An arginine juts from a short helix of our target, beside a sheet that mixes acidic side chains with leucines and bare glycine. The target is a DUF1795 domain-containing protein from Acidobacteriaceae, possibly just one domain of it, and we approach it with a 69-residue minibinder.

Here is the target: MALWWHVRHGNYASFNGHSFRLPLLWRSTNPDRGEIFRLSHAVQLNIDHAVGGIRNEQQAEAFQRQILATYGRGVEEGRFSPETIRAHGLSFLCVRENSAQPWALYLCVVPGTDWQIGLTGGQAGLDDARRILASAR

And here is the starting binder: MKYELRLLFKNGRFKRFDISKEIYEKSKEMLDKGEMEKVLKSGIKDLLEKNGIDKNDVLTIFLKEYKEN

Predicted structure:
């Protein structure tokens, strides 16, 4: 009974009144820092303040298109693509680099917030990062 | 209170810097106005030069404010 209760609650991180469920070996040591990482810190998801608030989805989509335009041919070749993750009233509009490189791009913005989200470690942490964002509440 | 700036480069790499409250507030004011070019050309110019960073390699800027435990 008590063990089951601990399994059900899992590990969580918080940022600006929201919580995120962490996969095994991920942690956040300062809840207000917006820093979520694996033990080595080589793979890290950061939630930071960026350019002025994106008030609606149209503005987030425009930012997403602006970032994608930086990569021109890379987008045409499928090396960069847009992605949207939705969780409990939050929408994460992301640009991802489809690359095996250790520092591949993953950058998101969230309509209605001043959040900008980035992943260090590229493909090594991408699946976990996407799960963390999808767990937002 | 601690202040941090992170640069995300077009190749997907990050660099992080501890910055002063003054640089944080000035940069945030400019970023809130959509003036990232102004941050790169003046607000953090010395930081970029000191670290050998070409502003044209920068994709975007992250700012963080937090308390140490």
């Amino acid at each position: 009974m008590a063990l089951w209760w601990h399994v059900r609650h899992g590990n969580y991180a918080s940022f600006n009144g929201h919580s995120f469920r962490l996969p095994l070996l991920w942690r956040s040591t300062n809840p207000d820092r917006g820093e979520i990482f694996r033990l080595s810190h080589a793979v890290q998801l950061n939630i930071d303040h960026a350019v002025g608030g994106i008030r609606n989805e149209q503005q987030a989509e425009a930012f997403q298109r602006q970032i994608l335009a930086t990569y021109g041919r890379g987008v045409e070749e499928g090396r960069f693509s847009p992605e949207t993750i939705r969780a409990h009233g939050l929408s994460f509009l992301c640009v991802r680099e489809n690359s095996a490189q250790p520092w591949a791009l993953y950058l998101c913005v969230v309509p209605g917030t001043d959040w900008q989200i980035g992943l260090t470690g590229g493909q090594a942490g991408l699946d976990d990062a996407r799960r963390i964002l999808a767990s937002a509440r | 209170m601690k202040y941090e700036l992170r640069l995300l480069f077009k190749n997907g790499r990050f660099k992080r810097f501890d910055i002063s409250k003054e640089i944080y507030e000035k940069s945030k004011e400019m970023l809130d106005k959509g003036e990232m070019e102004k941050v790169l050309k003046s607000g953090i110019k010395d930081l970029l030069e000191k670290n050998g960073i070409d502003k044209n390699d920068v994709l975007t800027i992250f700012l963080k404010e937090y308390k140490e435990n």

That arginine is Arg33, and the binder meets it with Glu4, Lys64 and Tyr66. Each round makes replacements in the parent, the best design so far. Every structure, and every gain, loss or tie, is a computational estimate rather than a measurement.

We begin with R6K. According to the prediction, this variant binds the target better than the starting design. On the binder's first strand, Arg6 pairs with the target's Glu35 but lies close to the like charge of Arg33. Lysine keeps the hydrogen bond to target Asn46 and pairs with Asp48 instead, so it may help by escaping that repulsion. We carry it forward.

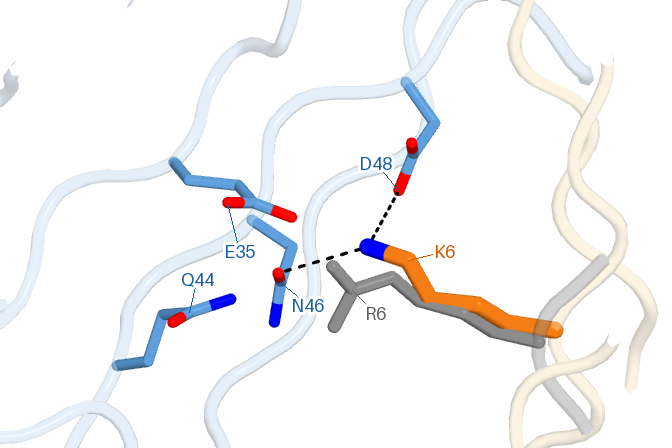
R6K near target Glu35, Asn46 and Asp48, with the old side chain gray, the new one orange and target residues blue. The close-ups each come from a single predicted structure, whose polar contacts are dashed; the discussion ignores those that don't recur across predictions.

If the binder undergoes L59M+L63V+E65R, its complex is predicted to form far less readily. All three sit on the third strand, where Leu59 nestles against the target's Ile67, Thr70 and Leu105, and Leu63 bonds backbone to backbone with His49. The variant finds no reliable docking position, and we cannot single out a cause.

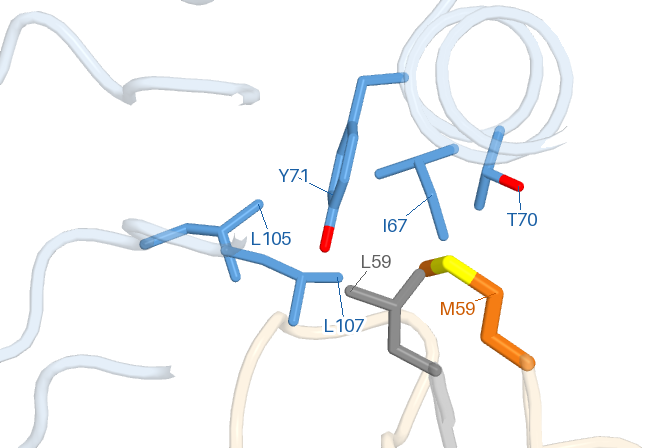
L59M beside target Ile67, Thr70, Tyr71 and Leu105.

Against the target, the D32L+L48I form is expected to perform worse than the parent. The binder's new Leu32, on its first helix, rests against target Val51, while its position 48 stays out of contact. But binder Thr60 and Ile61 lose their hydrogen bonds to target Gln116, which may outweigh the added hydrophobic contact.

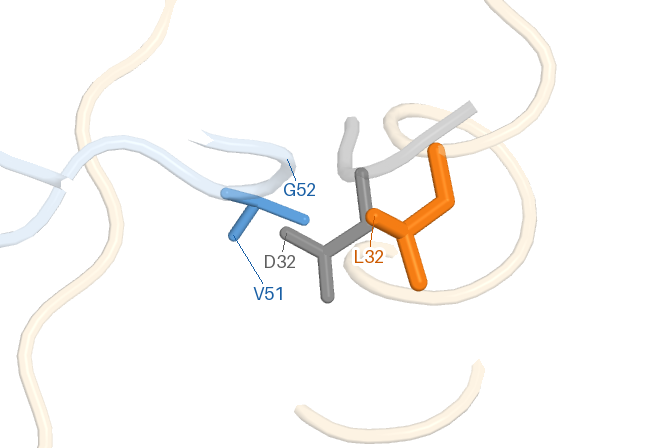
D32L beside target Val51 and Gly52.

In the F14W+K28Y variant, predicted recognition of the target is poorer. Tyr28, on the binder's first helix, reaches target Val51. On the second strand, Trp14 keeps phenylalanine's contact with target Gly118 but loses Thr120, and binder Phe62 slips off Ile117 and Gly118. Looser packing on the sheet could be the cost.

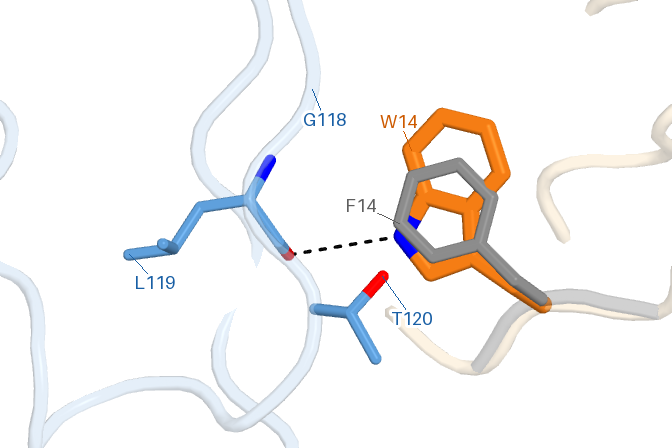
F14W beside target Gly118, Leu119 and Thr120.

The prediction has D32V+L59I binding far worse than the parent, with no dependable arrangement of the complex. Binder Asp32 only grazes the target, so suspicion falls on Leu59, whose hydrophobic patch may not suit isoleucine's earlier branch. The pair leaves that unproven.

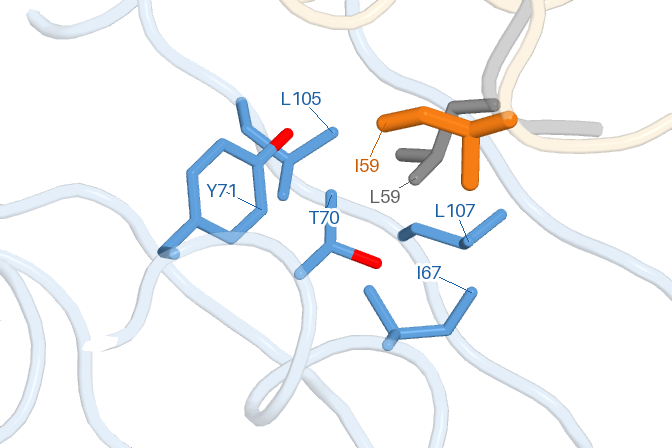
L59I beside target Ile67, Thr70, Tyr71 and Leu105.

With K6H+G12V+N69Q, the complex is expected to form far less readily. The binder's His6, shorter and mostly uncharged, gives up lysine's bonds to target Asn46 and Asp48. Val12 merely brushes target Tyr71 and Leu105, and the terminal Gln69 holds nothing steadily. The whole binder shifts, and its Leu8 and Leu59 leave Leu105.

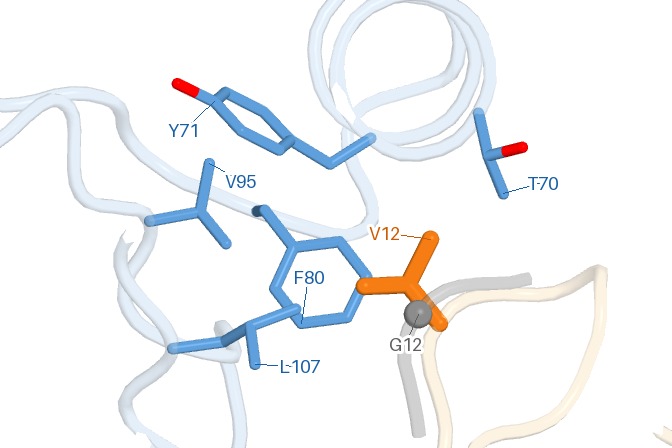
G12V, with the old binder laid onto the new pose, near target Thr70, Tyr71 and Phe80.

The F62W+L63Y+E65D form performs worse than the parent in the model. The binder's larger rings add contacts, Trp62 hydrogen-bonding to target Gln116 and Tyr63 leaning on His49 and Ala50, while Asp65 makes no lasting contact. Yet binder Ile61 loses its backbone bond to Gln116, and Thr60 leaves Leu107. Perhaps the extra bulk unseats the strand.

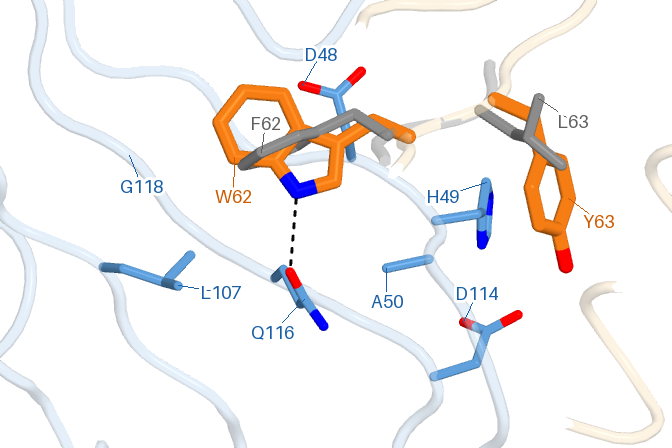
F62W+L63Y among target Asp48, His49, Ala50 and Gln116.

In the I61L variant, computed recognition is far poorer. The backbone hydrogen bond from this binder position to target Gln116 disappears, and neighbouring Phe62 loses Ile117 and Gly118. Isoleucine's branched shape favors strands, so it probably holds this segment in a way its isomer cannot.

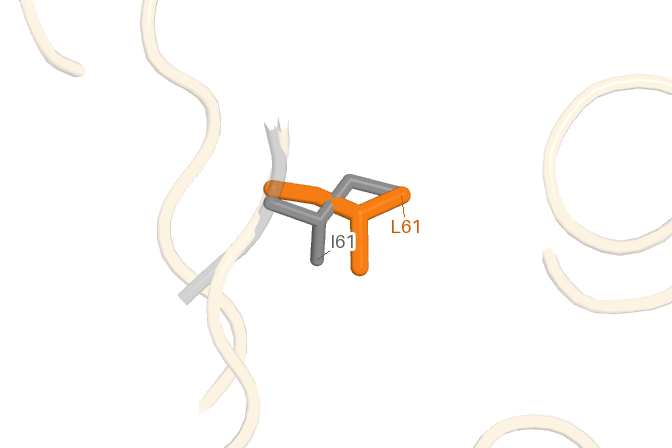
I61L, with no target residue close enough to be drawn.

According to the prediction, G12K+K28Y binds better than the parent. Where the binder's glycine scarcely reached target Trp103, Lys12 lies along Leu105 and forms a salt bridge with Glu97. Binder Tyr28 now contacts target Ala50 and hydrogen-bonds to Asp114, and binder Asp32 pairs with target Arg55. These polar links plausibly outweigh some lost packing. We cannot divide the credit, and both replacements stay.

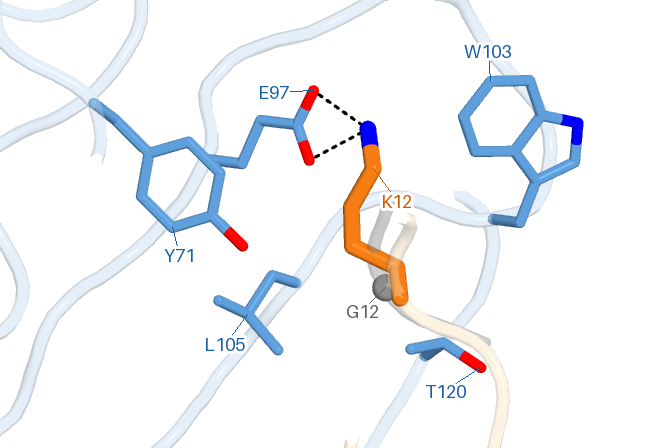
G12K among target Tyr71, Glu97, Trp103 and Leu105.

If the binder undergoes L8I, the modelled complex forms far less readily. Leu8, on the first strand, touches target Leu107, whereas isoleucine finds no steady partner. Binder Lys6 also loses Asn46 and Asp48, suggesting that this side chain's shape helps seat the whole strand.

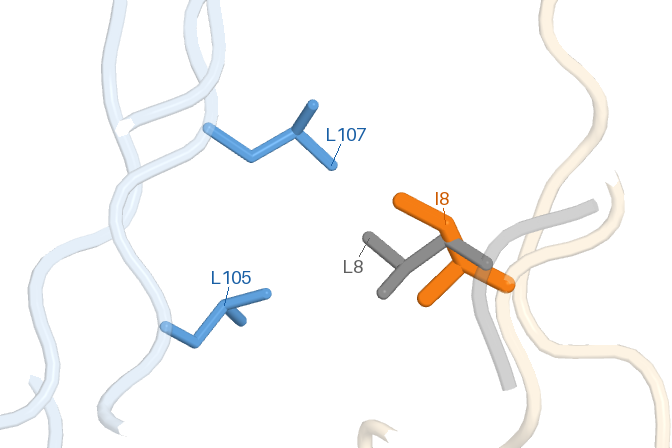
L8I beside target Leu105 and Leu107.

Against the target, L8V+K10M+L63A is predicted to perform far worse than the parent, and no trustworthy pose emerges. The replacements shorten the binder side chains that touch target Leu107 and Ala50, and remove a charge from the loop beside Thr70. Any of these could contribute.

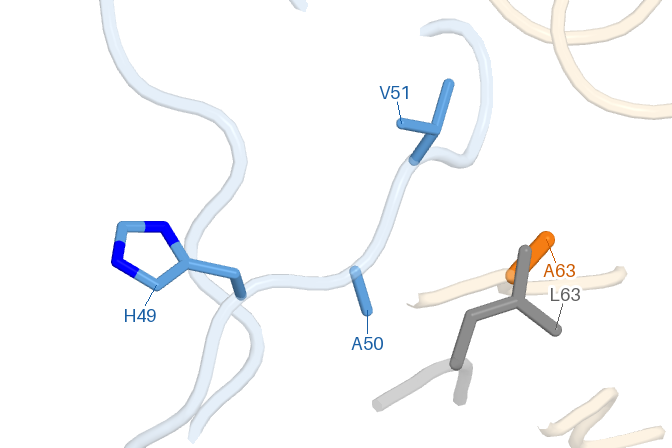
L63A beside target His49, Ala50 and Val51.

In the K10R variant, predicted recognition is far poorer. Like lysine, arginine in this binder loop lies against target Thr70 and keeps the backbone hydrogen bond to Tyr71. Binder Leu31 loses a backbone bond to target Gly53, but packing is gained elsewhere. The contacts do not explain so large a drop.

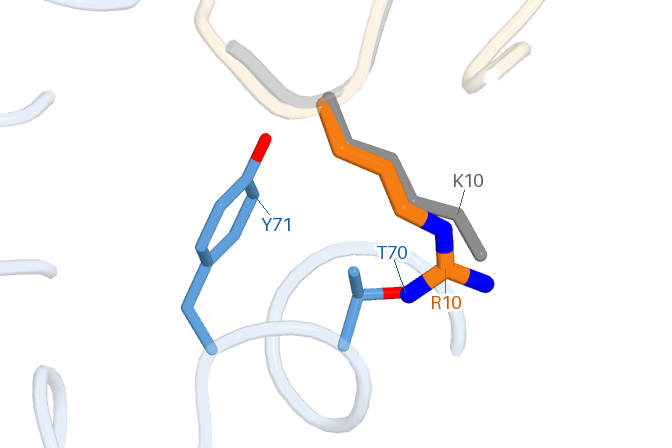
K10R beside target Thr70 and Tyr71.

The prediction has K6D+F9K binding far worse than the parent. Binder position 9 only skims target Tyr71, before and after. At position 6, aspartate loses the links to target Asn46 and Asp48, and a negative charge is presumably unwelcome near Asp48 and Glu35.

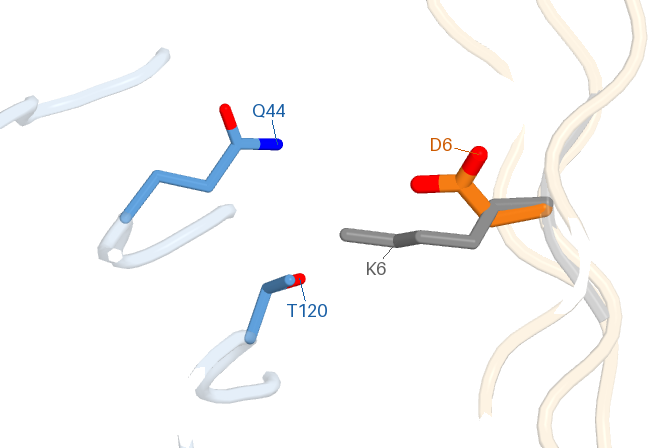
K6D, with the old binder laid onto the new pose, near target Gln44 and Thr120.

With F14W+G43A+K55R, the complex is expected to form more readily. This time the binder's Trp14 covers target Gly118 and Leu119 and hydrogen-bonds to Thr120, which phenylalanine's side chain cannot do. Binder Lys6 adds a salt bridge to Glu35, though Leu8 leaves Leu107. The binder's positions 43 and 55 make no steady contact, old or new. Tryptophan appeared earlier in a losing pair, so its value may depend on its surroundings. All three are carried forward.

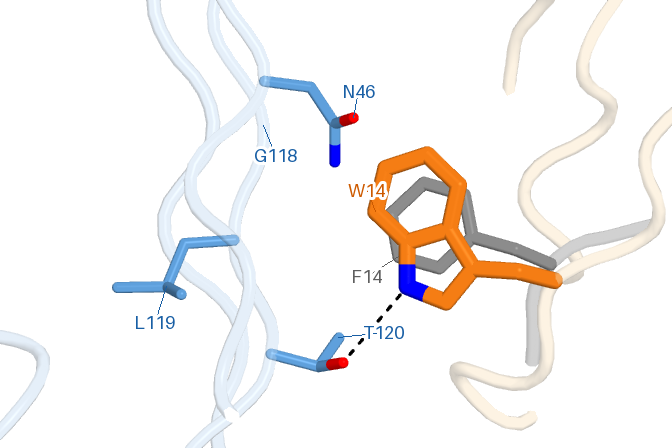
F14W near target Asn46, Gly118, Leu119 and Thr120.

The R16K+D32E form performs about on a par with the parent in the model. Binder Lys16 avoids the old arginine's like-charge approach to target Arg33. But binder Glu32 trades the salt bridge with target Arg55 for a backbone bond to Gly53, and binder Glu4 loses Arg33. Gains and losses may cancel, and the parent stays.

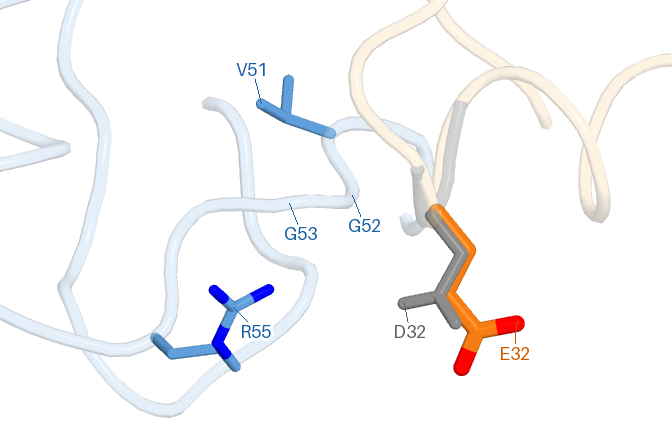
D32E near target Val51, Gly53 and Arg55.

In the L59Y+L63N variant, computed recognition is far poorer, with no credible placement on the target. Tyrosine may crowd the patch that binder Leu59 fills, and asparagine may weaken the strand where it pairs with target His49.

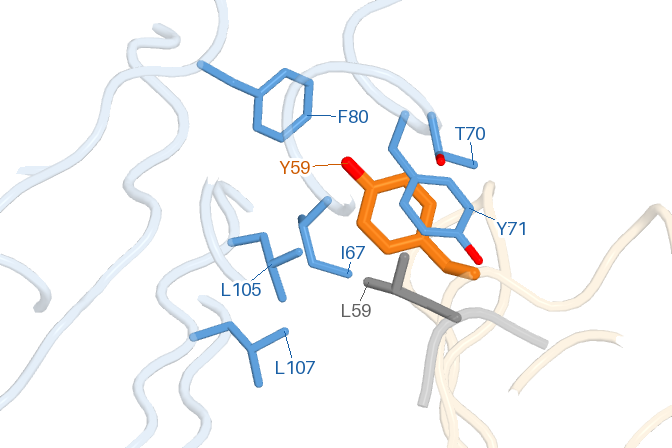
L59Y among target Ile67, Thr70, Tyr71 and Leu105.

The best design, then, carries R6K+G12K+F14W+K28Y+G43A+K55R. It is predicted to bind far better than the start, with a confidently modelled interface.

Its sequence is: MKYELKLLFKNKRWKRFDISKEIYEKSYEMLDKGEMEKVLKSAIKDLLEKNGIDRNDVLTIFLKEYKEN

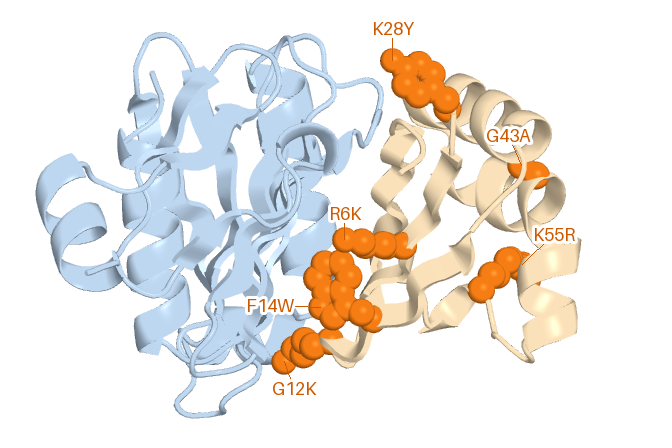
The final complex, with the target pale blue, the binder pale orange and side chains that differ from the start as orange spheres.

So what does this target want? The predictions favor a well-seated third strand on the binder: Leu59 against the target's Ile67, Thr70, Tyr71 and Leu105, Ile61 and Leu63 offering backbone bonds to Gln116 and His49, and Phe62 spread over Leu107 and Gly118.

Around that strand, they favor matched charges. Binder Lys6 and Lys64 face the target's Glu35 and Asp48, Lys12 meets Glu97, and Glu4 answers Arg33. Binder Trp14 lays a broad ring over Gly118 and hydrogen-bonds to Thr120, although it, like Lys12 and Tyr28, is only ever tested in company.

They disfavor even the mild replacements L8I, K10R and I61L, each costly alone. With less certainty, they also warn against histidine or aspartate at binder position 6, and against replacing Leu59 or Leu63.